# Mutating a minibinder against an ArsR family transcriptional regulator

The surface covered by the binder on this bacterial ArsR family transcriptional regulator had two parts: a helical patch rich in leucine, and an adjoining region of strands and loop bearing lysine and arginine. An 84-residue minibinder lay across both, using its first and fourth helices.

Target sequence: MANHSLDALFSALADPTRRAVLEALAHGPAPIKTLSDQHDMTLPSFLKHLRVMENGGLITTRKEGRQRICHMAPNALIPLQGWLEWQRSVQDAATGGA

Starting binder: PPEEQQRQETLDALDYLAELAEDQPEARAVLQEIKAYVRENGLDGFYEEAFAMLRQAYNETEDEDAKDWLLFLMEMVELMEETQ

Predicted structure:
């Protein structure tokens, strides 16, 4: 939580594969293998996406027996929500509000 | 070249797997051996040698957490082979 910048968050979201992974995790946690099977790429390439997402604060992983389970990080999107709410507020003020 | 890019991508994947295993020294040790192999040999014989190293560690340990990690890593190596 502590060191995930807004830039890292936006960079992690700026890829259709990584957004698709997030959408899958919105339906619940999933094993790395299950997520990997959903994409037509090598495992090293897929793991690179997961590392970017983890560094961006979007996911965490936990060991459950033999499997690693990916979770959407708690409160992962709060910085984005805050930035978007700020932008809407500024735009509403500039256009006379609603 | 493509071969050097594939080697680096594999080393990066092994690094990430080691980060995931930070609390399991036996799994991390095997991952370091596998990385050393890739650095020395590239991907020539990688899947066979990585499996051999993981299987040997699996058979030698009596730590159930280590066994779980080693099985997971064998699955990851298998998936790397299948997607290459």

All structures and effects on binding were computed, not measured. Each variant carried one binder mutation and was compared with the parent, the best design up to that point.

## Tyr16→Leu

Tyr16, in helix 1, rested against target Leu47, Leu50 and Arg51 and hydrogen-bonded to target Glu54. Given leucine here, the variant was expected to fall far short of the parent in binding. No reliable complex emerged. Leucine is hydrophobic too, but probably could not replace the ring's broad surface and hydroxyl.

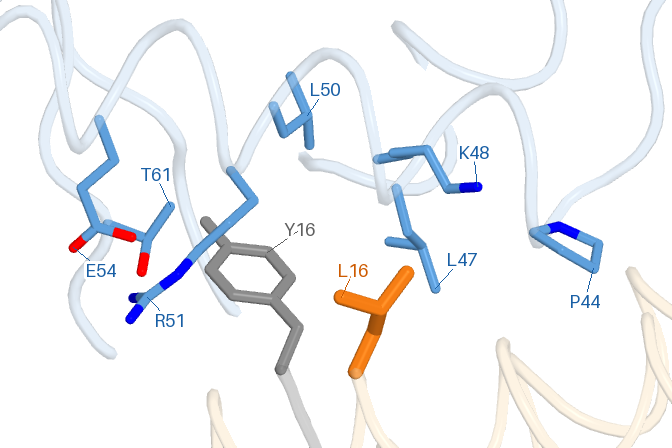
Tyr16→Leu, with the old side chain in gray, the new one in orange, and target residues including Leu47, Leu50, Arg51 and Glu54 in blue. Only one of the repeated predictions is pictured each time, with dashes for its possible hydrogen bonds; the text follows the consensus of the predictions, so the two can differ.

## Phe72→Ser

Phe72, in helix 4, lay against target Arg68. With serine present, the binder's hold was predicted to loosen sharply. Its placement became uncertain, perhaps because such a small, polar side chain left the arginine uncovered.

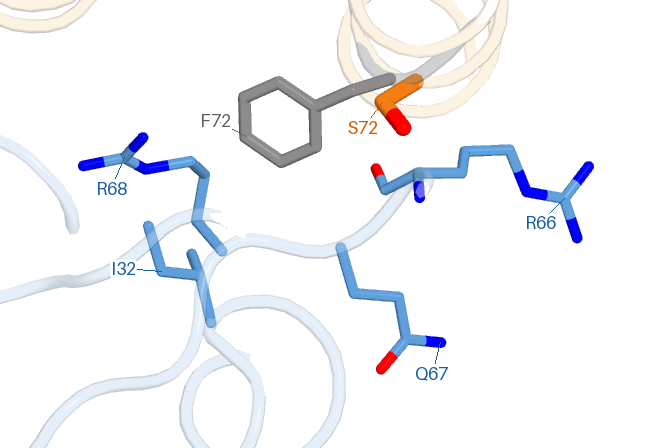
Phe72→Ser, superimposed on the parent's pose, near target Ile32, Arg66, Gln67 and Arg68.

## Thr10→Ile

Thr10, in helix 1, only grazed target Pro44. The model indicated that isoleucine greatly strengthened the interface, and this variant became the parent. Ile10 also just grazed the proline, so the contacts did not explain the gain. Isoleucine may have suited the helix or its nonpolar surroundings better.

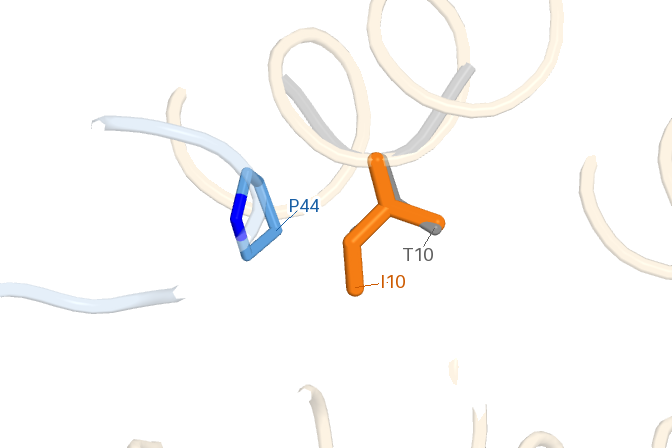
Thr10→Ile beside target Pro44.

## Tyr16→Asp

Tyr16 still linked target Leu47, Leu50, Arg51 and Glu54. The predicted effect of aspartate on binding was strongly negative. The model found no dependable binding mode. Aspartate, like leucine, lacks the ring and its reach, and its charge may also have repelled target Glu54.

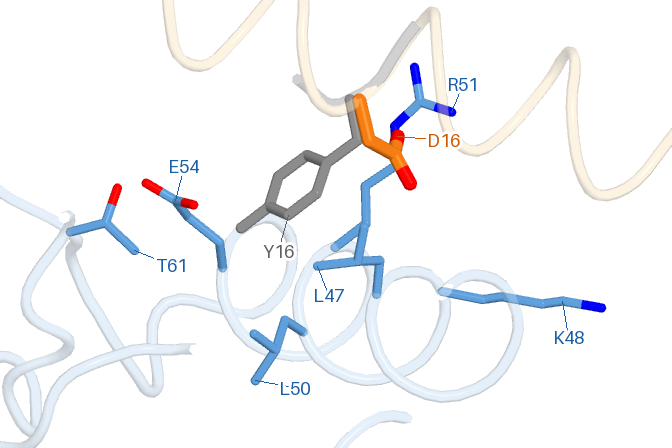
Tyr16→Asp, superimposed on the parent's pose, near target Leu47, Leu50, Arg51 and Glu54.

## Ile10→Gln

The parent's Ile10 made glancing contact with target Pro44. After mutation to glutamine, the binder was predicted to bind far more loosely. It could not be placed with confidence. Since glutamine is comfortable in helices, this suggested that isoleucine's advantage lay more in its hydrophobicity.

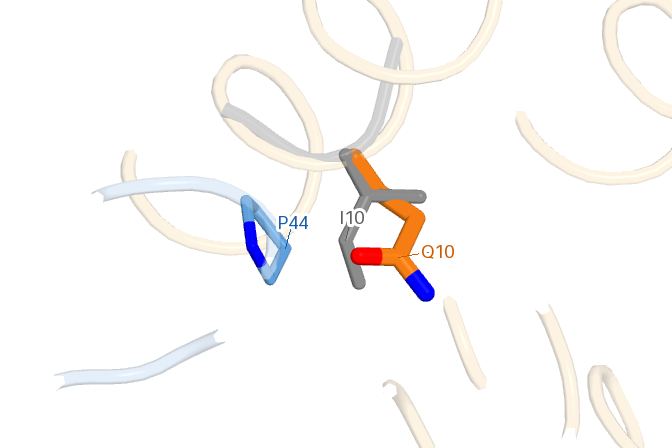
Ile10→Gln beside target Pro44.

## Glu75→Gly

Glu75, in helix 4, lightly touched target Lys33 in the parent. Here glycine lowered predicted binding substantially. It made no lasting target contact, although binder Asp68 gained a salt bridge to target Arg66. Glycine may have destabilized the helix while removing a charge suited to this basic region.

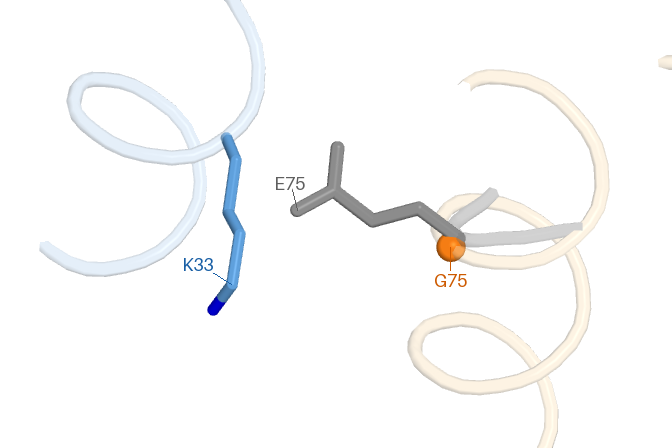
Glu75→Gly near target Lys33.

## Glu75→Ile

The same glutamate, at the fringe of target Lys33, was next changed to isoleucine. Given this mutation, the variant was expected to bind much less well than the parent. No convincing pose was found. Both replacements removed a negative charge, so electrostatic attraction may have mattered more than the light contact implied.

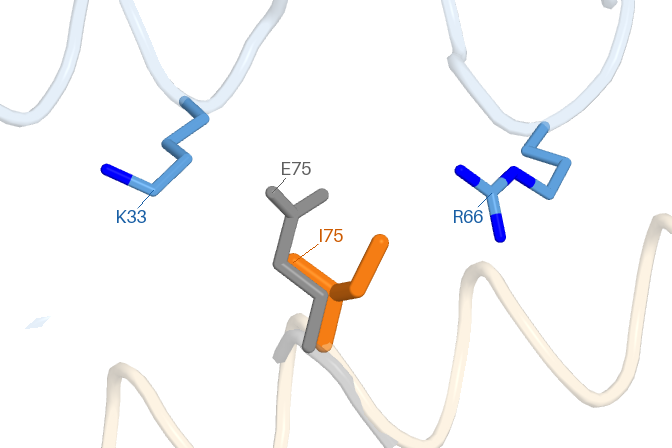
Glu75→Ile near target Lys33 and Arg66.

## Asp12→Glu

Asp12, in helix 1, brushed target Arg51. With glutamate present, the modelled hold stayed about the same, and the parent was kept. Glu12 reached target Lys48 as well as Arg51, but both contacts were faint, so the extra length apparently added little.

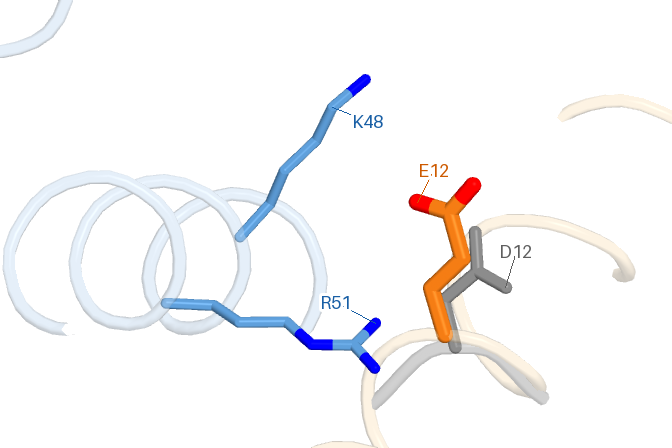
Asp12→Glu near target Lys48 and Arg51.

## Asp15→Gln

Asp15, one helical turn along, also skimmed target Arg51. According to the model, glutamine left the interface about as strong as before, and it was not carried forward. Gln15 kept the marginal contact, suggesting that a charge was unnecessary here.

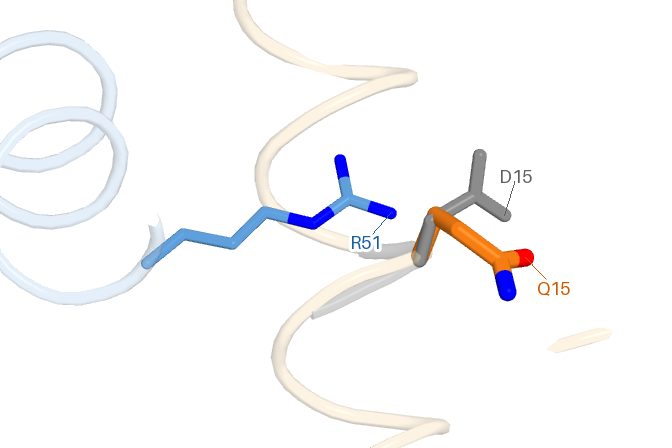
Asp15→Gln near target Arg51.

## Glu19→Ser

Glu19, in helix 1, formed a salt bridge with target Arg51. The computed effect of serine on binding was roughly neutral, and the parent stayed. Ser19 had no persistent target contact. The bridge was evidently dispensable, as can happen when water competes well for both charges.

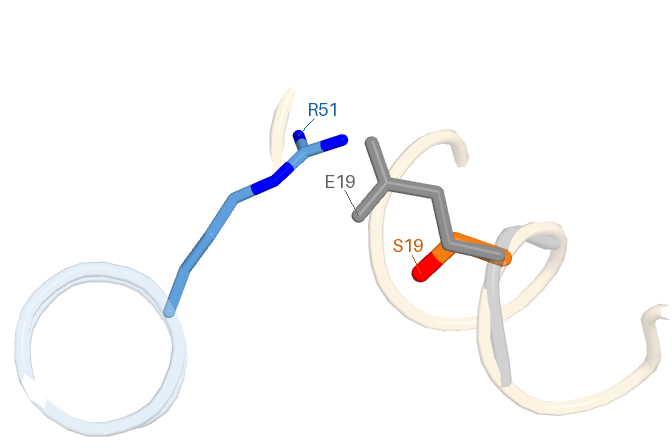
Glu19→Ser near target Arg51.

## Phe72→Tyr

Tyrosine added a hydroxyl to the Phe72 ring that leaned on target Arg68. After this mutation, the binder was predicted to bind more loosely. Tyr72 still met the arginine, but binder Asp68 lost its packing against target Lys63, as did binder Leu71 against target Arg66. Accommodating the hydroxyl may have shifted these neighbors.

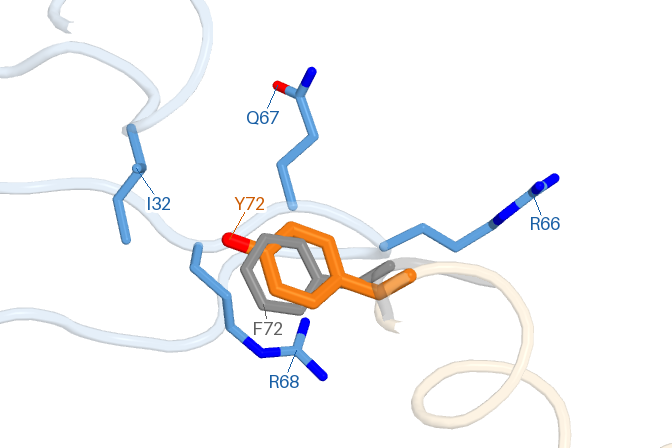
Phe72→Tyr among target Ile32, Arg66, Gln67 and Arg68.

## Leu20→Tyr

Leu20, in helix 1, sat against Thr61 on a target strand. Here tyrosine lowered predicted binding steeply. The complex no longer had a well-defined arrangement, possibly because the larger, more rigid side chain did not fit the leucine's space.

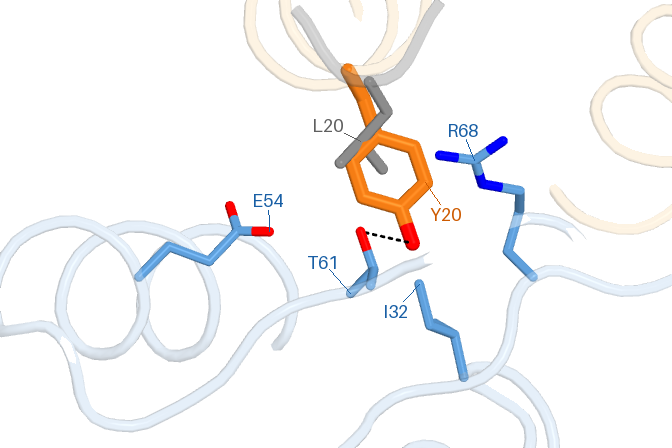
Leu20→Tyr among target Ile32, Glu54, Thr61 and Arg68.

## Phe72→Ile

This mutation exchanged the ring covering target Arg68 for a branched aliphatic group. Given isoleucine, the variant was expected to fall short of the parent in binding. Ile72 met target Lys63, Arg66 and Gln67 instead. Binder Leu20 moved from target Thr61 to Arg68, and binder Met76 picked up target Ile32. Hydrophobicity alone seemed insufficient to preserve the original fit.

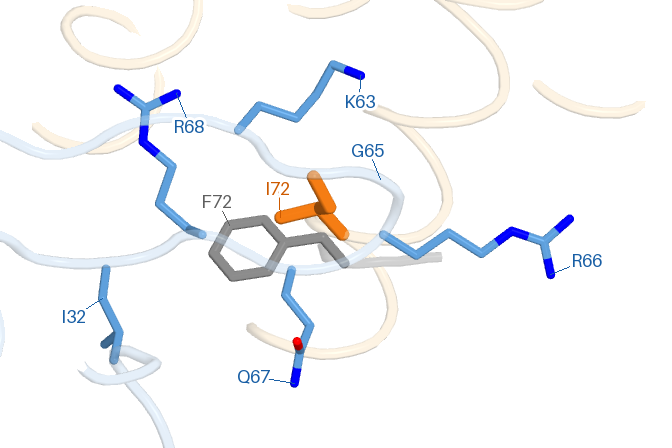
Phe72→Ile among target Ile32, Lys63, Arg66, Gln67 and Arg68.

## Phe72→Glu

Glutamate put a negative charge where Phe72 had faced target Arg68. With it present, the binder's hold was predicted to loosen greatly. Yet Glu72 lay against target Gln67 and Arg68 and hydrogen-bonded to the latter's backbone. Binder Leu20 and Met76 also gained contacts with target Arg68 and Ile32, respectively, while binder Asp68 lost its packing against target Lys63. These additions probably could not repay the cost of losing the ring and partly burying a charge.

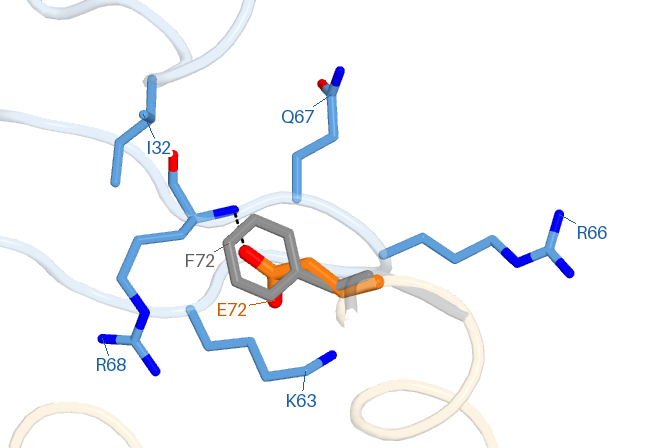
Phe72→Glu among target Ile32, Lys63, Gln67 and Arg68.

## Leu71→Phe

Leu71, in helix 4, rested on Arg66 in a target loop. The model indicated that phenylalanine strengthened the interface, and this variant became the parent, retaining Ile10. Phe71 stayed against that arginine, which gained a hydrogen bond with Tyr58 in binder helix 3. Binder Leu20 additionally reached target Arg68. Aromatic faces pair well with arginine, and the ring may have positioned target Arg66 for its new partner.

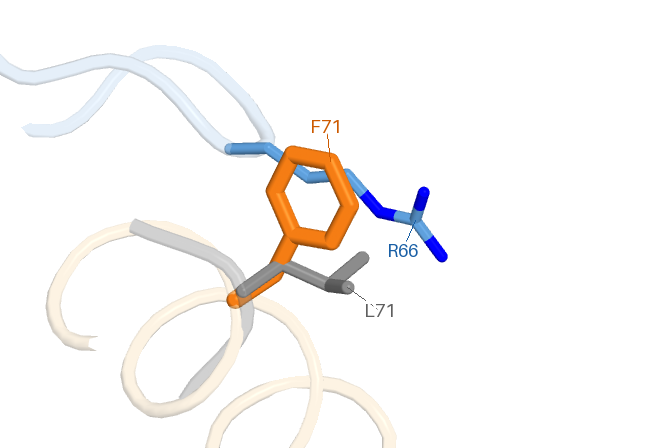
Leu71→Phe beside target Arg66.

## Glu40→Ala

Glu40, in helix 2, had no consistent contact with the target. The predicted effect of alanine on binding was essentially neutral, and the parent was retained. Ala40 likewise did not engage the target, presumably lying too far away to matter.

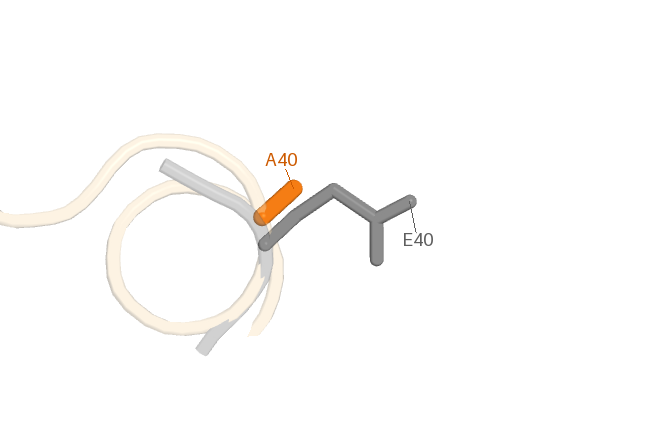
Glu40→Ala, with no target residue close enough to be drawn.

## Pro1→Ser

Pro1, in the binder's N-terminal loop, made no stable target contact. After mutation to serine, the binder was expected to bind much as before, and the change was not adopted. Ser1 also stayed clear of the target, which probably explained the lack of effect.

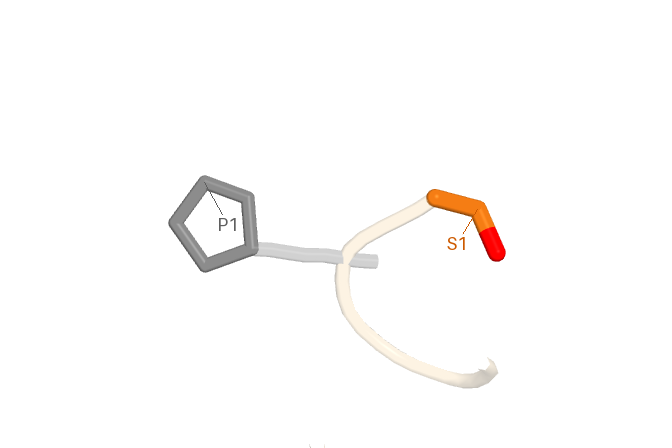
Pro1→Ser, with the parent superimposed on the variant's pose and no target residue near enough to show.

## The design with Thr10→Ile + Leu71→Phe

The best design carried Thr10→Ile + Leu71→Phe. It was predicted to bind far better than the starting binder, with a confidently modelled interface.

Final binder: PPEEQQRQEILDALDYLAELAEDQPEARAVLQEIKAYVRENGLDGFYEEAFAMLRQAYNETEDEDAKDWLFFLMEMVELMEETQ

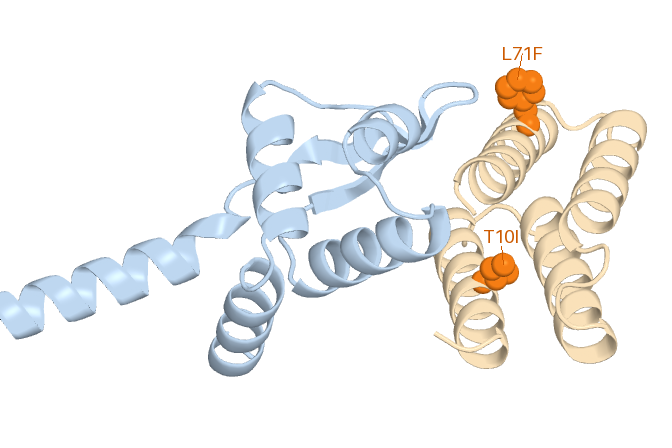
The final complex, with the target in pale blue, the binder in pale orange, and the side chains from Thr10→Ile + Leu71→Phe as orange spheres.

## What this target wanted from a binder

On binder helix 1, the predictions favored hydrophobic Ile10 near target Pro44, the ring and hydroxyl of Tyr16 across target Leu47, Leu50, Arg51 and Glu54, and moderately sized Leu20 against target Thr61. On helix 4, they favored phenylalanines at 71 and 72 against target Arg66 and Arg68, and acidic Glu75.

Other contacts persisted but were never tested by mutation. Binder Asp65, Asp68 and Trp69 gathered around target Lys63, while binder Met76, Leu79, Met80 and Thr83 covered target Leu43.

The substitutions tried at binder positions 1, 12, 15, 19 and 40 made little difference. The predictions argued against polar residues at 10, losing the tyrosine at 16, a bulky ring at 20, removing the charge at 75, and every tested replacement of Phe72, even those that made new contacts.